Biochemist: Our target is the ketosteroid isomerase-related protein from Actinomycetes, or perhaps one domain of it. What does the antibody Fv, a paired VH and VL, cover on it?

Structural biologist: Mostly the target's N-terminal segment, with neighbouring loops and parts of nearby helices and strands. The surface is mixed: nonpolar patches lie among several acidic side chains and one prominent arginine.

Biochemist: Here are the sequences. Numbering is sequential along each chain, not an antibody scheme, and H: and L: mark the binder's heavy and light chains.
Target: MSAIRTTITPADVAHRWAAAWSAPTPDAFVDLYAEDGEYFDVTFGVRRRGHDLIATRHRLWHAAVSDCGMTVDDVHTGDGFVVVEVTGRGTFSGDDLGGGKMKATGKPFSGRSVAVLVLNPELEIVSCREYYDRAVMPGGAATPFGE
Starting design: VH: EVKLHQSGAELVNPGASVKISCKAPGYTRKKNIIEWVKQRPGHGLEWIGEIDIKDGATNYNEKFKDKATFTADTSSNTAYMQLSSLTSDDSAVYYCAKPFLTYWGQGTTVTVSS VL: DIELTQSPSSMYASLGERVTITCKASQDVNKHLNWFQQKPGKSPKTLIYHASWLADGVPSRFSGSGSGQDYSLIISSLEFEDMGIYYCLQLNDTTATFGGGTKLELK

This is the structural model for those sequences.
């Protein structure tokens, strides 16, 4: 019988979190969270608690953004938490976001994001707070100053 | 609140079997793993193995493979450990615990009469 | 199986003293190492997860550190309620193993 415990690290959770955004279905993304875990999209001001609502966020994003992907730029670990810096990419050509308040641009985007992942002793995400500039990701606005 | 409730103390004869229960309050969508630990006076703590209540998957310490058998009842979120062919070396306190031994049950004392 | 060697096996310390207990693994355990406290007649209580993560409700005078094969539990200022036996546990292998324990007594 194979071992049923995992030997991953906190940094592995961050890498899996980023990779799960690229997956076409929410299963890998949701399974990283504790059953009562929370995803807080600080930029849109929306909290989603529990697997069903977190899965909905993943589905809504993929319905809006084609070729959706996220790559890790850096990972910072602390006691009980991980901070991951990522670059998100895609094309905002599908459904509108924010309940229709943010209209699809039809344009590709590339933007930086930061997520704070608070972990329980089983290395499940109990709280995620994600910060980014929606005018850049997915909005496709002008590049940051100095570029 | 996470609470693990174990069955009561057992006084048993050599050669008999005993079955200890560990009831977990539980959300069942994910793995629900229970760890089992033995503590004999003067011998410290020994990890016996683990069971996932959700699907019955088990992992045993090789030392206990012929001594302990894990089962589970998913509907009541209860794990069981059966100890067979009891000897005085099996007299101990047996604990169940949450995954990674994050929270421990109150213990079940098994006394094998000499 | 991975062996864990705790040092010392027992010790005396005064209130307010800084106490250090060590745990050496026979091979790299990748910070999959927990610390527990057990008082007479009680279940073990988890103090530290993943080498350094303080468990909920554990006083901040407790801390853990280490990597690879070498780990430490530190009590920055000993209090009376800290008396008991301390155990390390590795969870890096399919078979988890405990250290032999360290008995901490008031001087």
């Amino acid at each position: 019988m194979s071992a049923i415990r995992t030997t991953i690290t906190p940094a592995d959770v961050a890498h899996r979190w980023a990779a799960a955004w690229s997956a076409p279905t929410p299963d890998a993304f949701v399974d990283l969270y504790a059953e009562d875990g929370e995803y807080f999209d600080v930029t849109f001001g929306v909290r989603r608690r529990g697997h069903d609502l977190i899965a909905t966020r993943h589905r809504l994003w993929h319905a809006a953004v084609s070729d959706c992907g996220m790559t890790v730029d850096d990972v910072h670990t602390g006691d009980g938490f991980v901070v991951v810096e990522v670059t998100g990419r895609g094309t905002f050509s599908g459904d509108d976001l924010g309940g229709g308040k943010m209209k699809a641009t039809g344009k590709p985007f590339s933007g930086r994001s930061v997520a704070v992942l608070v972990l329980n002793p089983e290395l499940e995400i109990v709280s995620c707070r994600e910060y980014y500039d929606r005018a850049v990701m997915p909005g496709g606005a002008a590049t940051p100053f100095g570029e | 609140e996470v609470k693990l409730h174990q069955s009561g103390a057992e006084l048993v004869n050599p050669g008999a079997s005993v079955k200890i229960s560990c009831k977990a309050p539980g959300y069942t969508r994910k793995k629900n793993i229970i760890e089992w630990v033995k503590q004999r006076p003067g011998h410290g703590l020994e990890w016996i193995g683990e069971i996932d209540i959700k699907d019955g998957a088990t992992n045993y310490n090789e030392k206990f493979k012929d001594k302990a058998t894990f089962t589970a009842d998913t509907s009541s979120n209860t794990a069981y450990m059966q100890l067979s062919s009891l000897t005085s070396d099996d007299s101990a306190v047996y604990y169940c615990a949450k995954p990674f031994l994050t929270y421990w049950g109150q213990g079940t004392t098994v006394t094998v009469s000499s | 199986d991975i062996e864990l060697t705790q040092s010392p096996s027992s010790m005396y310390a005064s209130l307010g003293e800084r106490v250090t207990i060590t745990c050496k693994a026979s091979q790299d355990v990748n910070k999959h190492l927990n610390w527990f406290q057990q008082k007479p007649g009680k279940s073990p209580k988890t103090l530290i997860y993943h080498a350094s993560w303080l468990a909920d409700g554990v006083p901040s005078r407790f801390s853990g550190s280490g990597s690879g094969q070498d780990y430490s539990l530190i009590i920055s200022s000993l209090e009376f309620e800290d008396m008991g036996i301390y155990y390390c546990l590795q969870l890096n292998d399919t078979t988890a193993t405990f250290g032999g324990g360290t008995k901490l007594e008031l001087k």

Structural biologist: Every structure and every binding effect we discuss is computed; nothing has been measured. In the starting model, H:Glu50 forms a salt bridge with the target's Arg5, and L:Trp53 packs across the target's Pro10, Asp79, Gly80, Leu119 and Leu123.

Biochemist: The first trial makes one replacement in CDR-L3, L:Leu91→Thr. What does the leucine do?

Structural biologist: It packs on the target's Arg5 and also hydrogen-bonds to it through its own backbone. With threonine, predicted affinity is far lower, so the starting design stays. The model gives no reliable placement for the variant, so its contacts can't be read. Threonine's smaller, more polar side chain probably offers less nonpolar surface to Arg5.

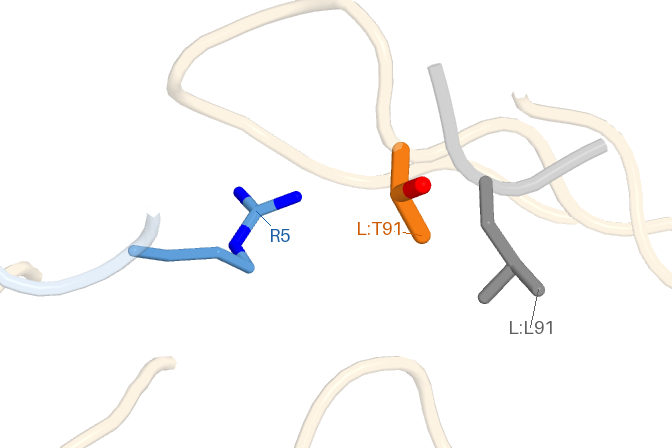
Close-up of L:Leu91→Thr near the target's Arg5, with the old side chain in gray, the new one in orange and the target in blue. Here and below, any dashes link polar atoms that lie close in one sampled model; the text follows the consensus of the predictions, so the two can differ.

Biochemist: Next, H:Arg29→Asn in CDR-H1 plus H:Ile51→Val in CDR-H2.

Structural biologist: H:Arg29 packs on the target's Glu35 and His51 and hydrogen-bonds to His51, while H:Ile51 only grazes Ile4. The pair is expected to be a weaker binder and is not kept. Again the pose is unreliable. Losing a positive charge near Glu35 may matter, but the two replacements can't be separated.

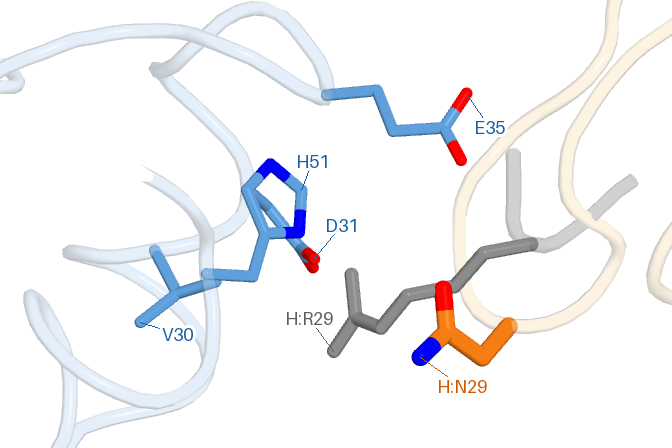
Close-up of H:Arg29→Asn, with the target's Val30, Asp31, Glu35 and His51.

Biochemist: Now H:Pro99→Gly, in CDR-H3.

Structural biologist: The proline makes slight contact with the target's Glu122. The glycine variant is predicted to bind more tightly and becomes the best design so far. Gly99 lightly touches Pro121 and Glu122. Over in CDR-H1, H:Thr28 gains a hydrogen bond to Glu35, and H:Arg29 trades its hydrogen bond to His51 for a salt bridge with the target's Asp52. Glycine's flexibility may let the loop settle better, though the contacts don't prove it.

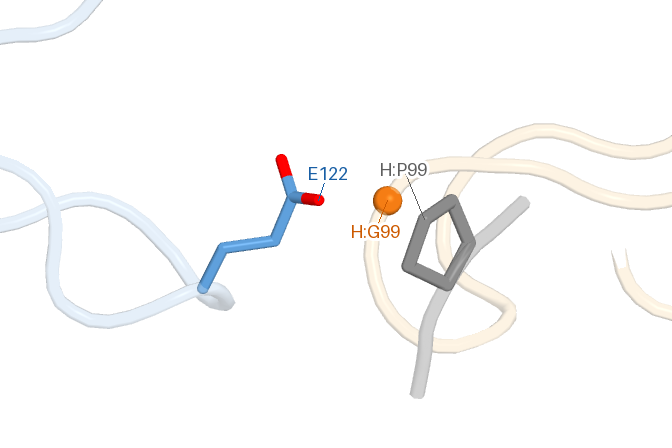
Close-up of H:Pro99→Gly beside the target's Glu122.

Biochemist: On that background, H:Asn59→Tyr in CDR-H2 plus H:Phe100→Glu in CDR-H3.

Structural biologist: H:Asn59 skims Arg5, and H:Phe100 packs on Arg5 and Glu122. Predicted affinity is essentially unchanged, so the glycine design remains the best. Tyr59 brushes Ser2 and Ala3, and Glu100 has only light contact with Thr6 and Pro121. Meanwhile L:His50 gains a side-chain hydrogen bond to the backbone of Pro121 and packing on Leu123, but leaves Pro10. Gains and losses may simply offset each other.

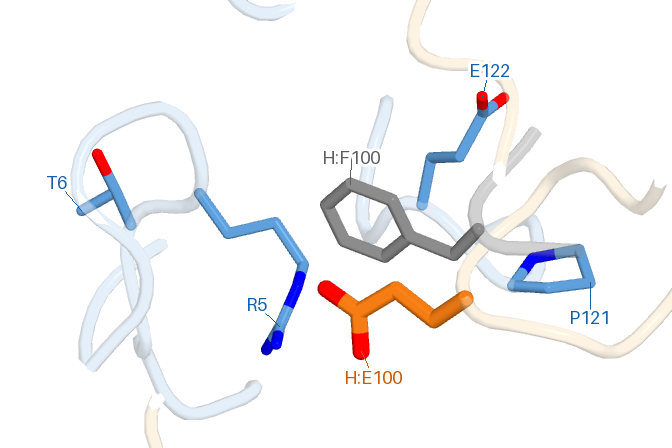
Close-up of H:Phe100→Glu, with the target's Arg5, Thr6, Pro121 and Glu122.

Biochemist: Then two changes in CDR-H1: H:Arg29→Tyr plus H:Lys31→Ser.

Structural biologist: H:Arg29 holds the salt bridge with the target's Asp52, and the side chain of H:Lys31 hydrogen-bonds to the backbone of Ile4. Together the replacements are computed to be strongly unfavorable, and neither is carried forward. No trustworthy pose shows what the new residues touch. Both remove positive charge near an acidic surface, a plausible cause, but the blame can't be divided.

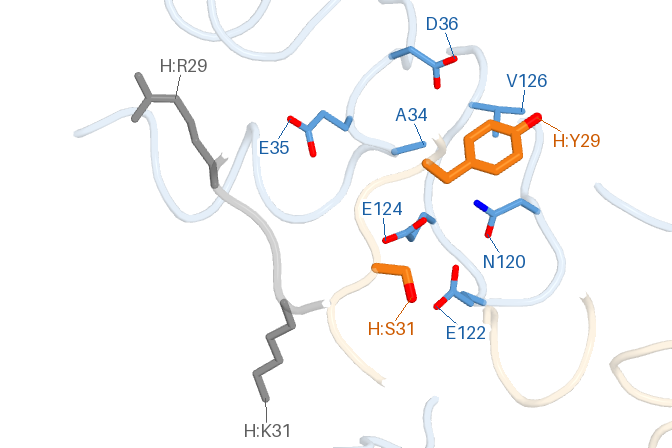
Close-up of H:Arg29→Tyr plus H:Lys31→Ser, the variant laid onto the earlier design's pose, with the target's Ala34, Glu35, Asp36, Asn120, Glu122, Glu124 and Val126.

Biochemist: Back to CDR-H3, with H:Phe100→Leu alone.

Structural biologist: The phenylalanine packs on Arg5 and Glu122. Leucine is expected to help, and this variant is the new best design so far. Leu100 packs on the same two residues, so a smaller nonpolar side chain seems to suit the site. L:His50 makes the same shift toward Pro121 and Leu123 as in the glutamate trial, where affinity did not move, so that shift alone is a poor explanation.

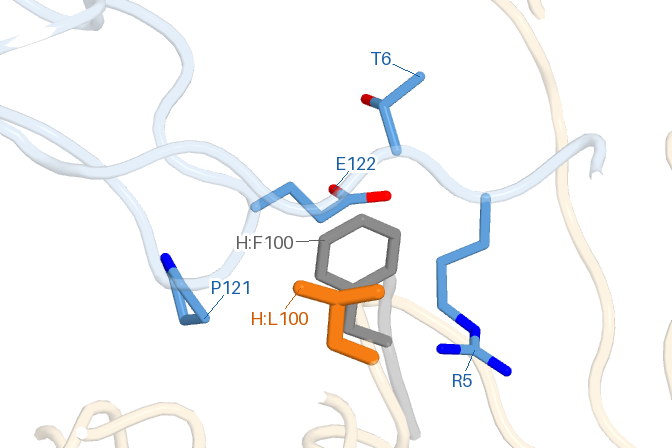
Close-up of H:Phe100→Leu, with the target's Arg5, Thr6, Pro121 and Glu122.

Biochemist: What about H:Ile33→Ser, in CDR-H1?

Structural biologist: H:Ile33 packs on the target's Ile4. The serine variant is predicted to bind much more weakly, so isoleucine stays. Ser33 just grazes Ile4, probably because it is small and polar. H:Glu35 gains a salt bridge with Arg5, but three hydrogen bonds vanish: H:Thr28 to the target's Glu35, L:Ser52 to Asp79 and L:Leu91 to Arg5.

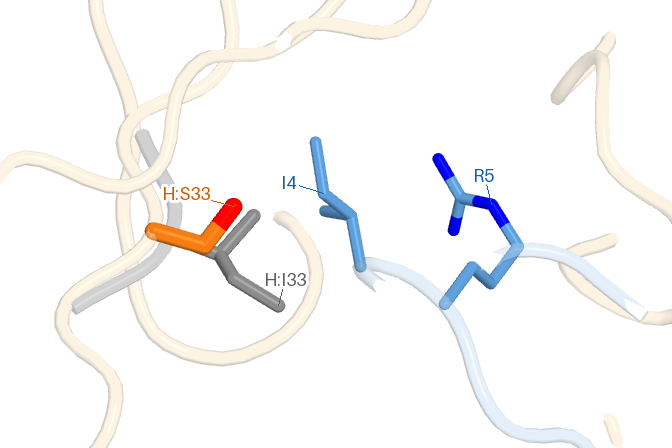
Close-up of H:Ile33→Ser, with the target's Ile4 and Arg5.

Biochemist: The next trial joins H:Leu101→Ile in CDR-H3 with L:His32→Lys in CDR-L1.

Structural biologist: H:Leu101 has no steady contact with the target, and L:His32 packs on Thr7. Predicted affinity is higher, and both replacements enter the best design so far. Ile101 still has no steady contact, whereas the side chain of Lys32 hydrogen-bonds to the backbone of Thr7. H:Thr28 loses its hydrogen bonds to Glu35. Lysine's longer reach may help, but the credit belongs to the pair.

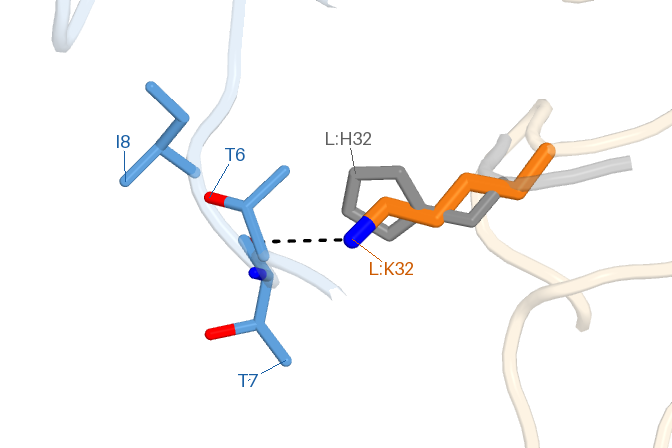
Close-up of L:His32→Lys, with the target's Thr6, Thr7 and Ile8.

Biochemist: H:Asn59 comes up again, now as H:Asn59→Asp alone.

Structural biologist: The asparagine barely reaches Arg5. The replacement is computed to be neutral, and the best design so far is unchanged. Asp59 makes no steady contact, and L:Leu91 loses its packing on Arg5. A residue with so little contact probably has little influence.

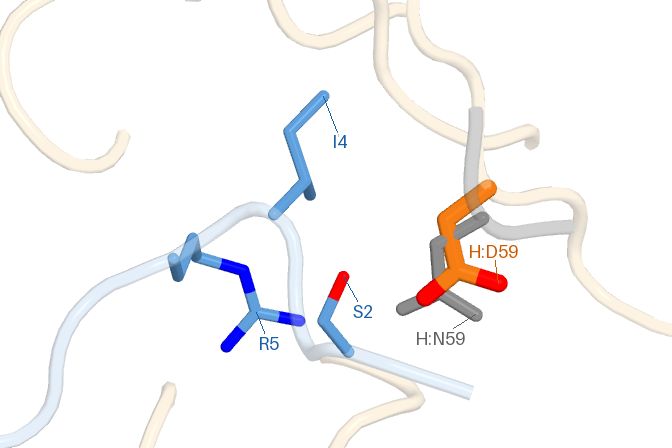
Close-up of H:Asn59→Asp, with the target's Ser2, Ile4 and Arg5.

Biochemist: Then H:Asp52→Met in CDR-H2 plus H:Gly99→Val in CDR-H3.

Structural biologist: H:Asp52 grazes Ile4, and H:Gly99 lightly touches Pro121 and Glu122. The pair is expected to hurt, so it is dropped. Met52 still only grazes Ile4, and Val99 finds no steady contact. H:Leu100 moves from Arg5 onto Pro121, and H:Lys30 loses its packing and salt bridge with Glu124. That lost charge pairing may contribute, whichever replacement causes it.

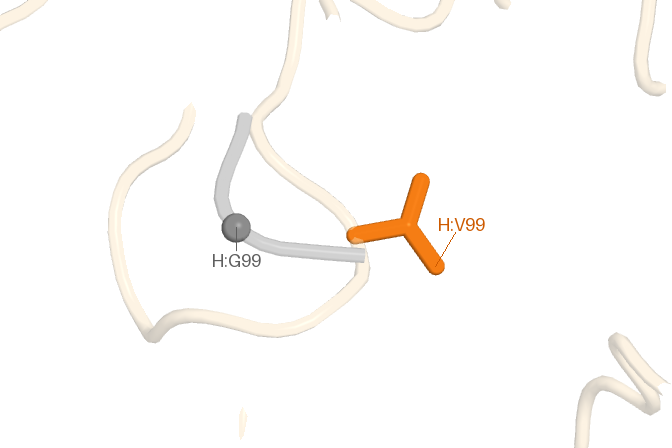
Close-up of H:Gly99→Val, the old binder laid onto the new pose, with no target residue close enough to be drawn.

Biochemist: Next, H:Lys31→Gly in CDR-H1 plus L:Ser52→Arg in CDR-L2.

Structural biologist: H:Lys31 hydrogen-bonds through its side chain to the backbone of Ile4, and L:Ser52 hydrogen-bonds to Asp79. The double variant is predicted to bind more weakly, and the earlier residues remain. Arg52 packs on Asp79 and forms a salt bridge with it, but Gly31 has no steady contact. Glycine lacks a side chain to replace lysine's bond, and the new salt bridge evidently doesn't make up the difference.

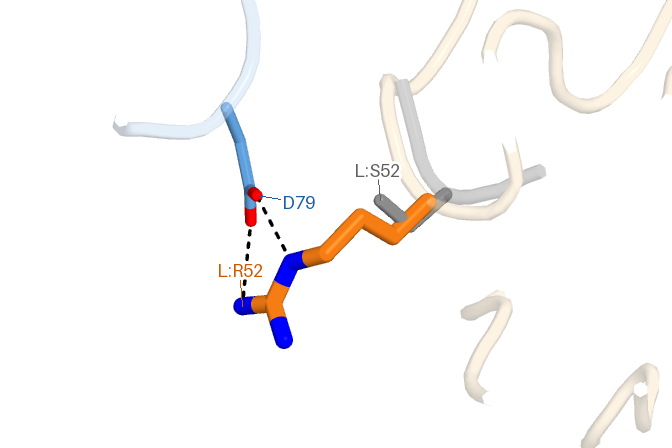
Close-up of L:Ser52→Arg beside the target's Asp79.

Biochemist: H:Asp52 returns in H:Asp52→Tyr, alongside H:Lys98→Ile in CDR-H3.

Structural biologist: H:Asp52 grazes Ile4 and H:Lys98 grazes Glu122. This pair is computed to be unfavorable and isn't adopted. Tyr52 again just grazes Ile4, and Ile98 has no steady contact. H:Lys30 switches its salt bridge from Glu124 to Asp31, H:Ala57 packs on Ile4, and H:Tyr103 leaves Pro121. Isoleucine cannot offer Glu122 a positive charge, which may be part of the cost.

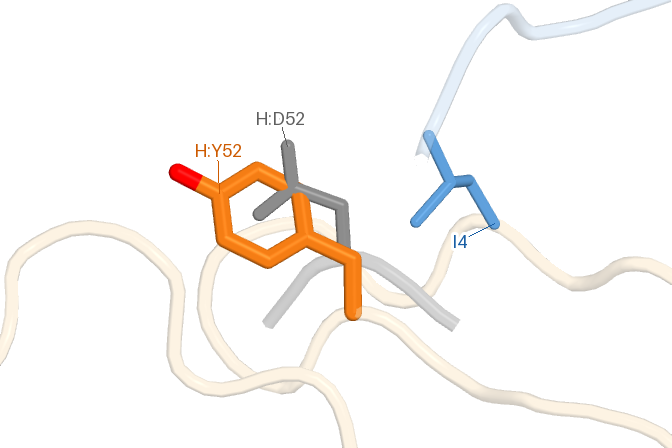
Close-up of H:Asp52→Tyr beside the target's Ile4.

Biochemist: Now the broad contact in CDR-L2: L:Trp53→Tyr.

Structural biologist: The tryptophan packs on Pro10, Asp79, Gly80, Leu119 and Leu123. With tyrosine, predicted affinity falls sharply, so tryptophan stays. Tyr53 keeps Pro10, Asp79 and Gly80 but loses both leucines, most likely because it is smaller. New contacts from H:Thr28 to Glu35 and L:Tyr49 to Asn120 don't compensate.

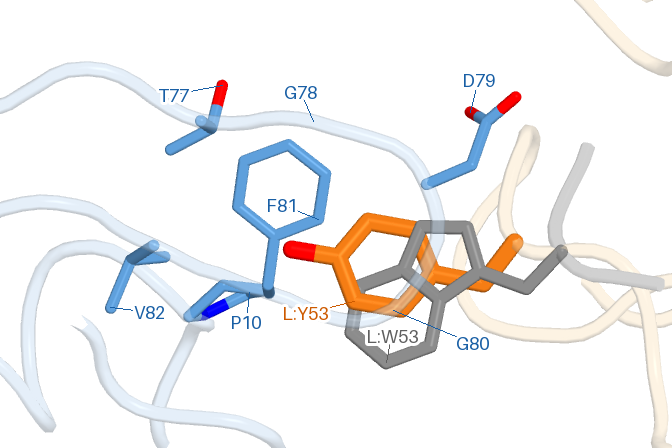
Close-up of L:Trp53→Tyr, with the target's Pro10, Thr77, Gly78, Asp79, Gly80, Phe81 and Val82.

Biochemist: Next come H:Ala57→Lys and L:Ser52→Thr, both in the second CDRs of their chains.

Structural biologist: H:Ala57 skims Ile4, and L:Ser52 hydrogen-bonds to Asp79. The combination is expected to be a stronger binder and becomes the best design so far. Lys57 still skims Ile4, and Thr52 keeps the bond to Asp79. H:Thr28 regains its hydrogen bonds to Glu35, and H:Arg29 packs on His51. The direct contacts hardly change, so they don't explain the gain or divide the credit.

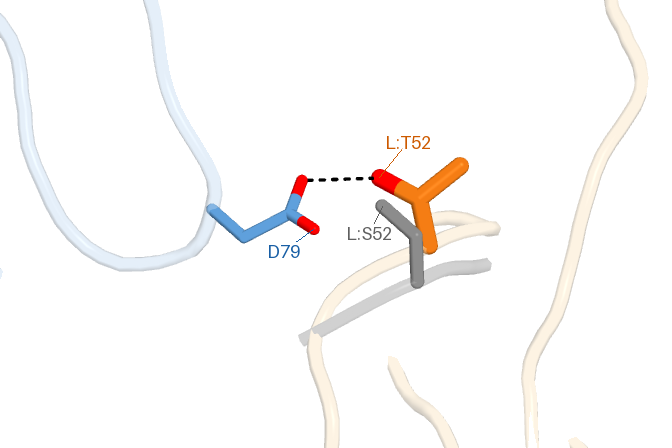
Close-up of L:Ser52→Thr beside the target's Asp79.

Biochemist: L:Leu91 is revisited with L:Leu91→Gln.

Structural biologist: The leucine packs on Arg5. Glutamine is predicted to weaken binding, and leucine is retained. Gln91 makes no steady contact. H:Ile33 and H:Leu100 also lose their packing on Arg5, and H:Glu50 loses a hydrogen bond to the backbone of Ile4. As with threonine, a polar side chain seems a poor substitute here.

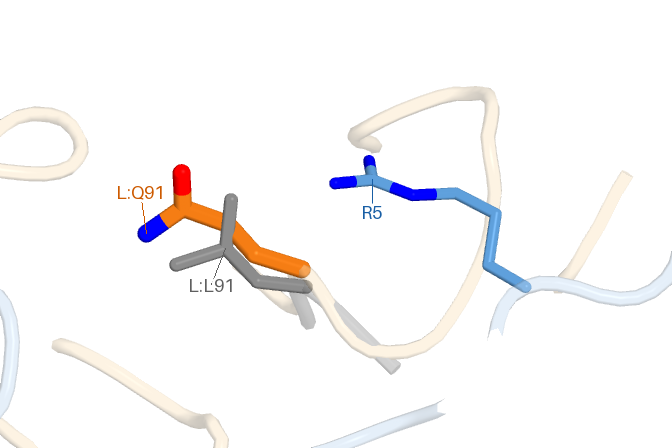
Close-up of L:Leu91→Gln beside the target's Arg5.

Biochemist: And H:Arg29→Tyr plus H:Leu100→Pro?

Structural biologist: H:Arg29 packs on His51 and forms a salt bridge with the target's Asp52; H:Leu100 packs on Arg5, Thr6 and Glu122. Together the replacements are expected to hurt, and the best design so far stands. Tyr29 packs on Glu35 and His51 and hydrogen-bonds to both Glu35 and Asp52, while Pro100 packs on Pro121 and Glu122. L:Lys32 also gains a hydrogen bond to the backbone of Ile8. Tyrosine is neutral and can't replace the salt bridge, though proline may share the blame.

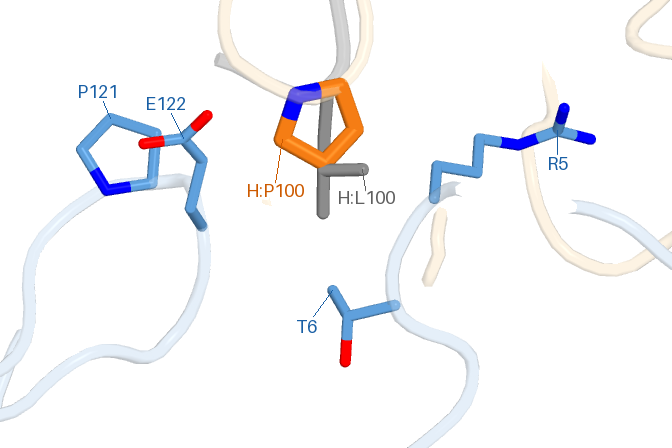
Close-up of H:Leu100→Pro, with the target's Arg5, Thr6, Pro121 and Glu122.

Biochemist: So which design ends up best?

Structural biologist: The one carrying H:Pro99→Gly, H:Phe100→Leu, H:Leu101→Ile, L:His32→Lys, H:Ala57→Lys and L:Ser52→Thr. It is predicted to bind far more tightly than the start.
Best design: VH: EVKLHQSGAELVNPGASVKISCKAPGYTRKKNIIEWVKQRPGHGLEWIGEIDIKDGKTNYNEKFKDKATFTADTSSNTAYMQLSSLTSDDSAVYYCAKGLITYWGQGTTVTVSS VL: DIELTQSPSSMYASLGERVTITCKASQDVNKKLNWFQQKPGKSPKTLIYHATWLADGVPSRFSGSGSGQDYSLIISSLEFEDMGIYYCLQLNDTTATFGGGTKLELK

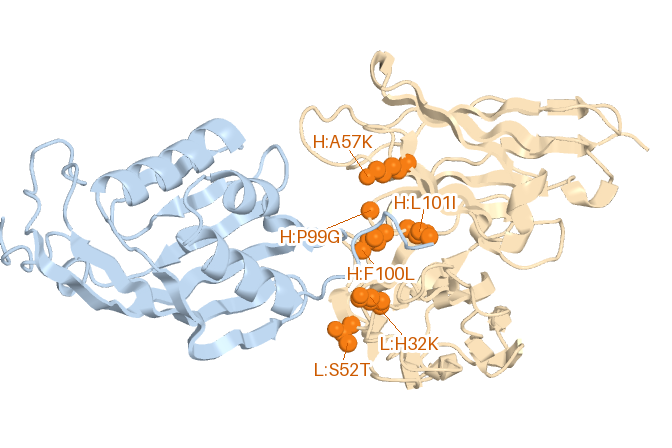
The whole final complex, with the target in pale blue, the binder in pale orange and the side chains that differ from the start as orange spheres.

Biochemist: What does this target want from a binder?

Structural biologist: The predictions favor nonpolar side chains around the target's Ile4 and Arg5: isoleucine at H:33, leucine at L:91 and leucine at H:100. Serine at H:33 and threonine or glutamine at L:91 each hurt on their own. At H:100, leucine beats phenylalanine directly; glutamate and proline were tried only in pairs, and neither pair brought a gain. L:Trp53 needs its full size to span Pro10 through Leu123.

Biochemist: And the charged positions?

Structural biologist: Positive charge suits the acidic surface. H:Arg29 faces the target's Asp52, H:Lys30 pairs with Glu124, and H:Lys98 pairs with Glu122. H:Lys31 instead reaches the backbone of Ile4. Every trial that removes the charge at 29, 31 or 98 is predicted to bind more weakly, but always with a second replacement present, so those lessons are provisional. H:Glu50 is the useful exception, an acid that pairs with Arg5.

Biochemist: What should a designer avoid?

Structural biologist: Polar swaps at the nonpolar contacts, a smaller ring at L:53, and loss of the CDR-H1 charges. Glycine is favored over proline at H:99, while valine there fared worse only alongside another change. A small hydroxyl side chain at L:52 is enough to hold Asp79, and H:59 appears tolerant. New contacts alone are no guarantee: several weaker variants gained some too.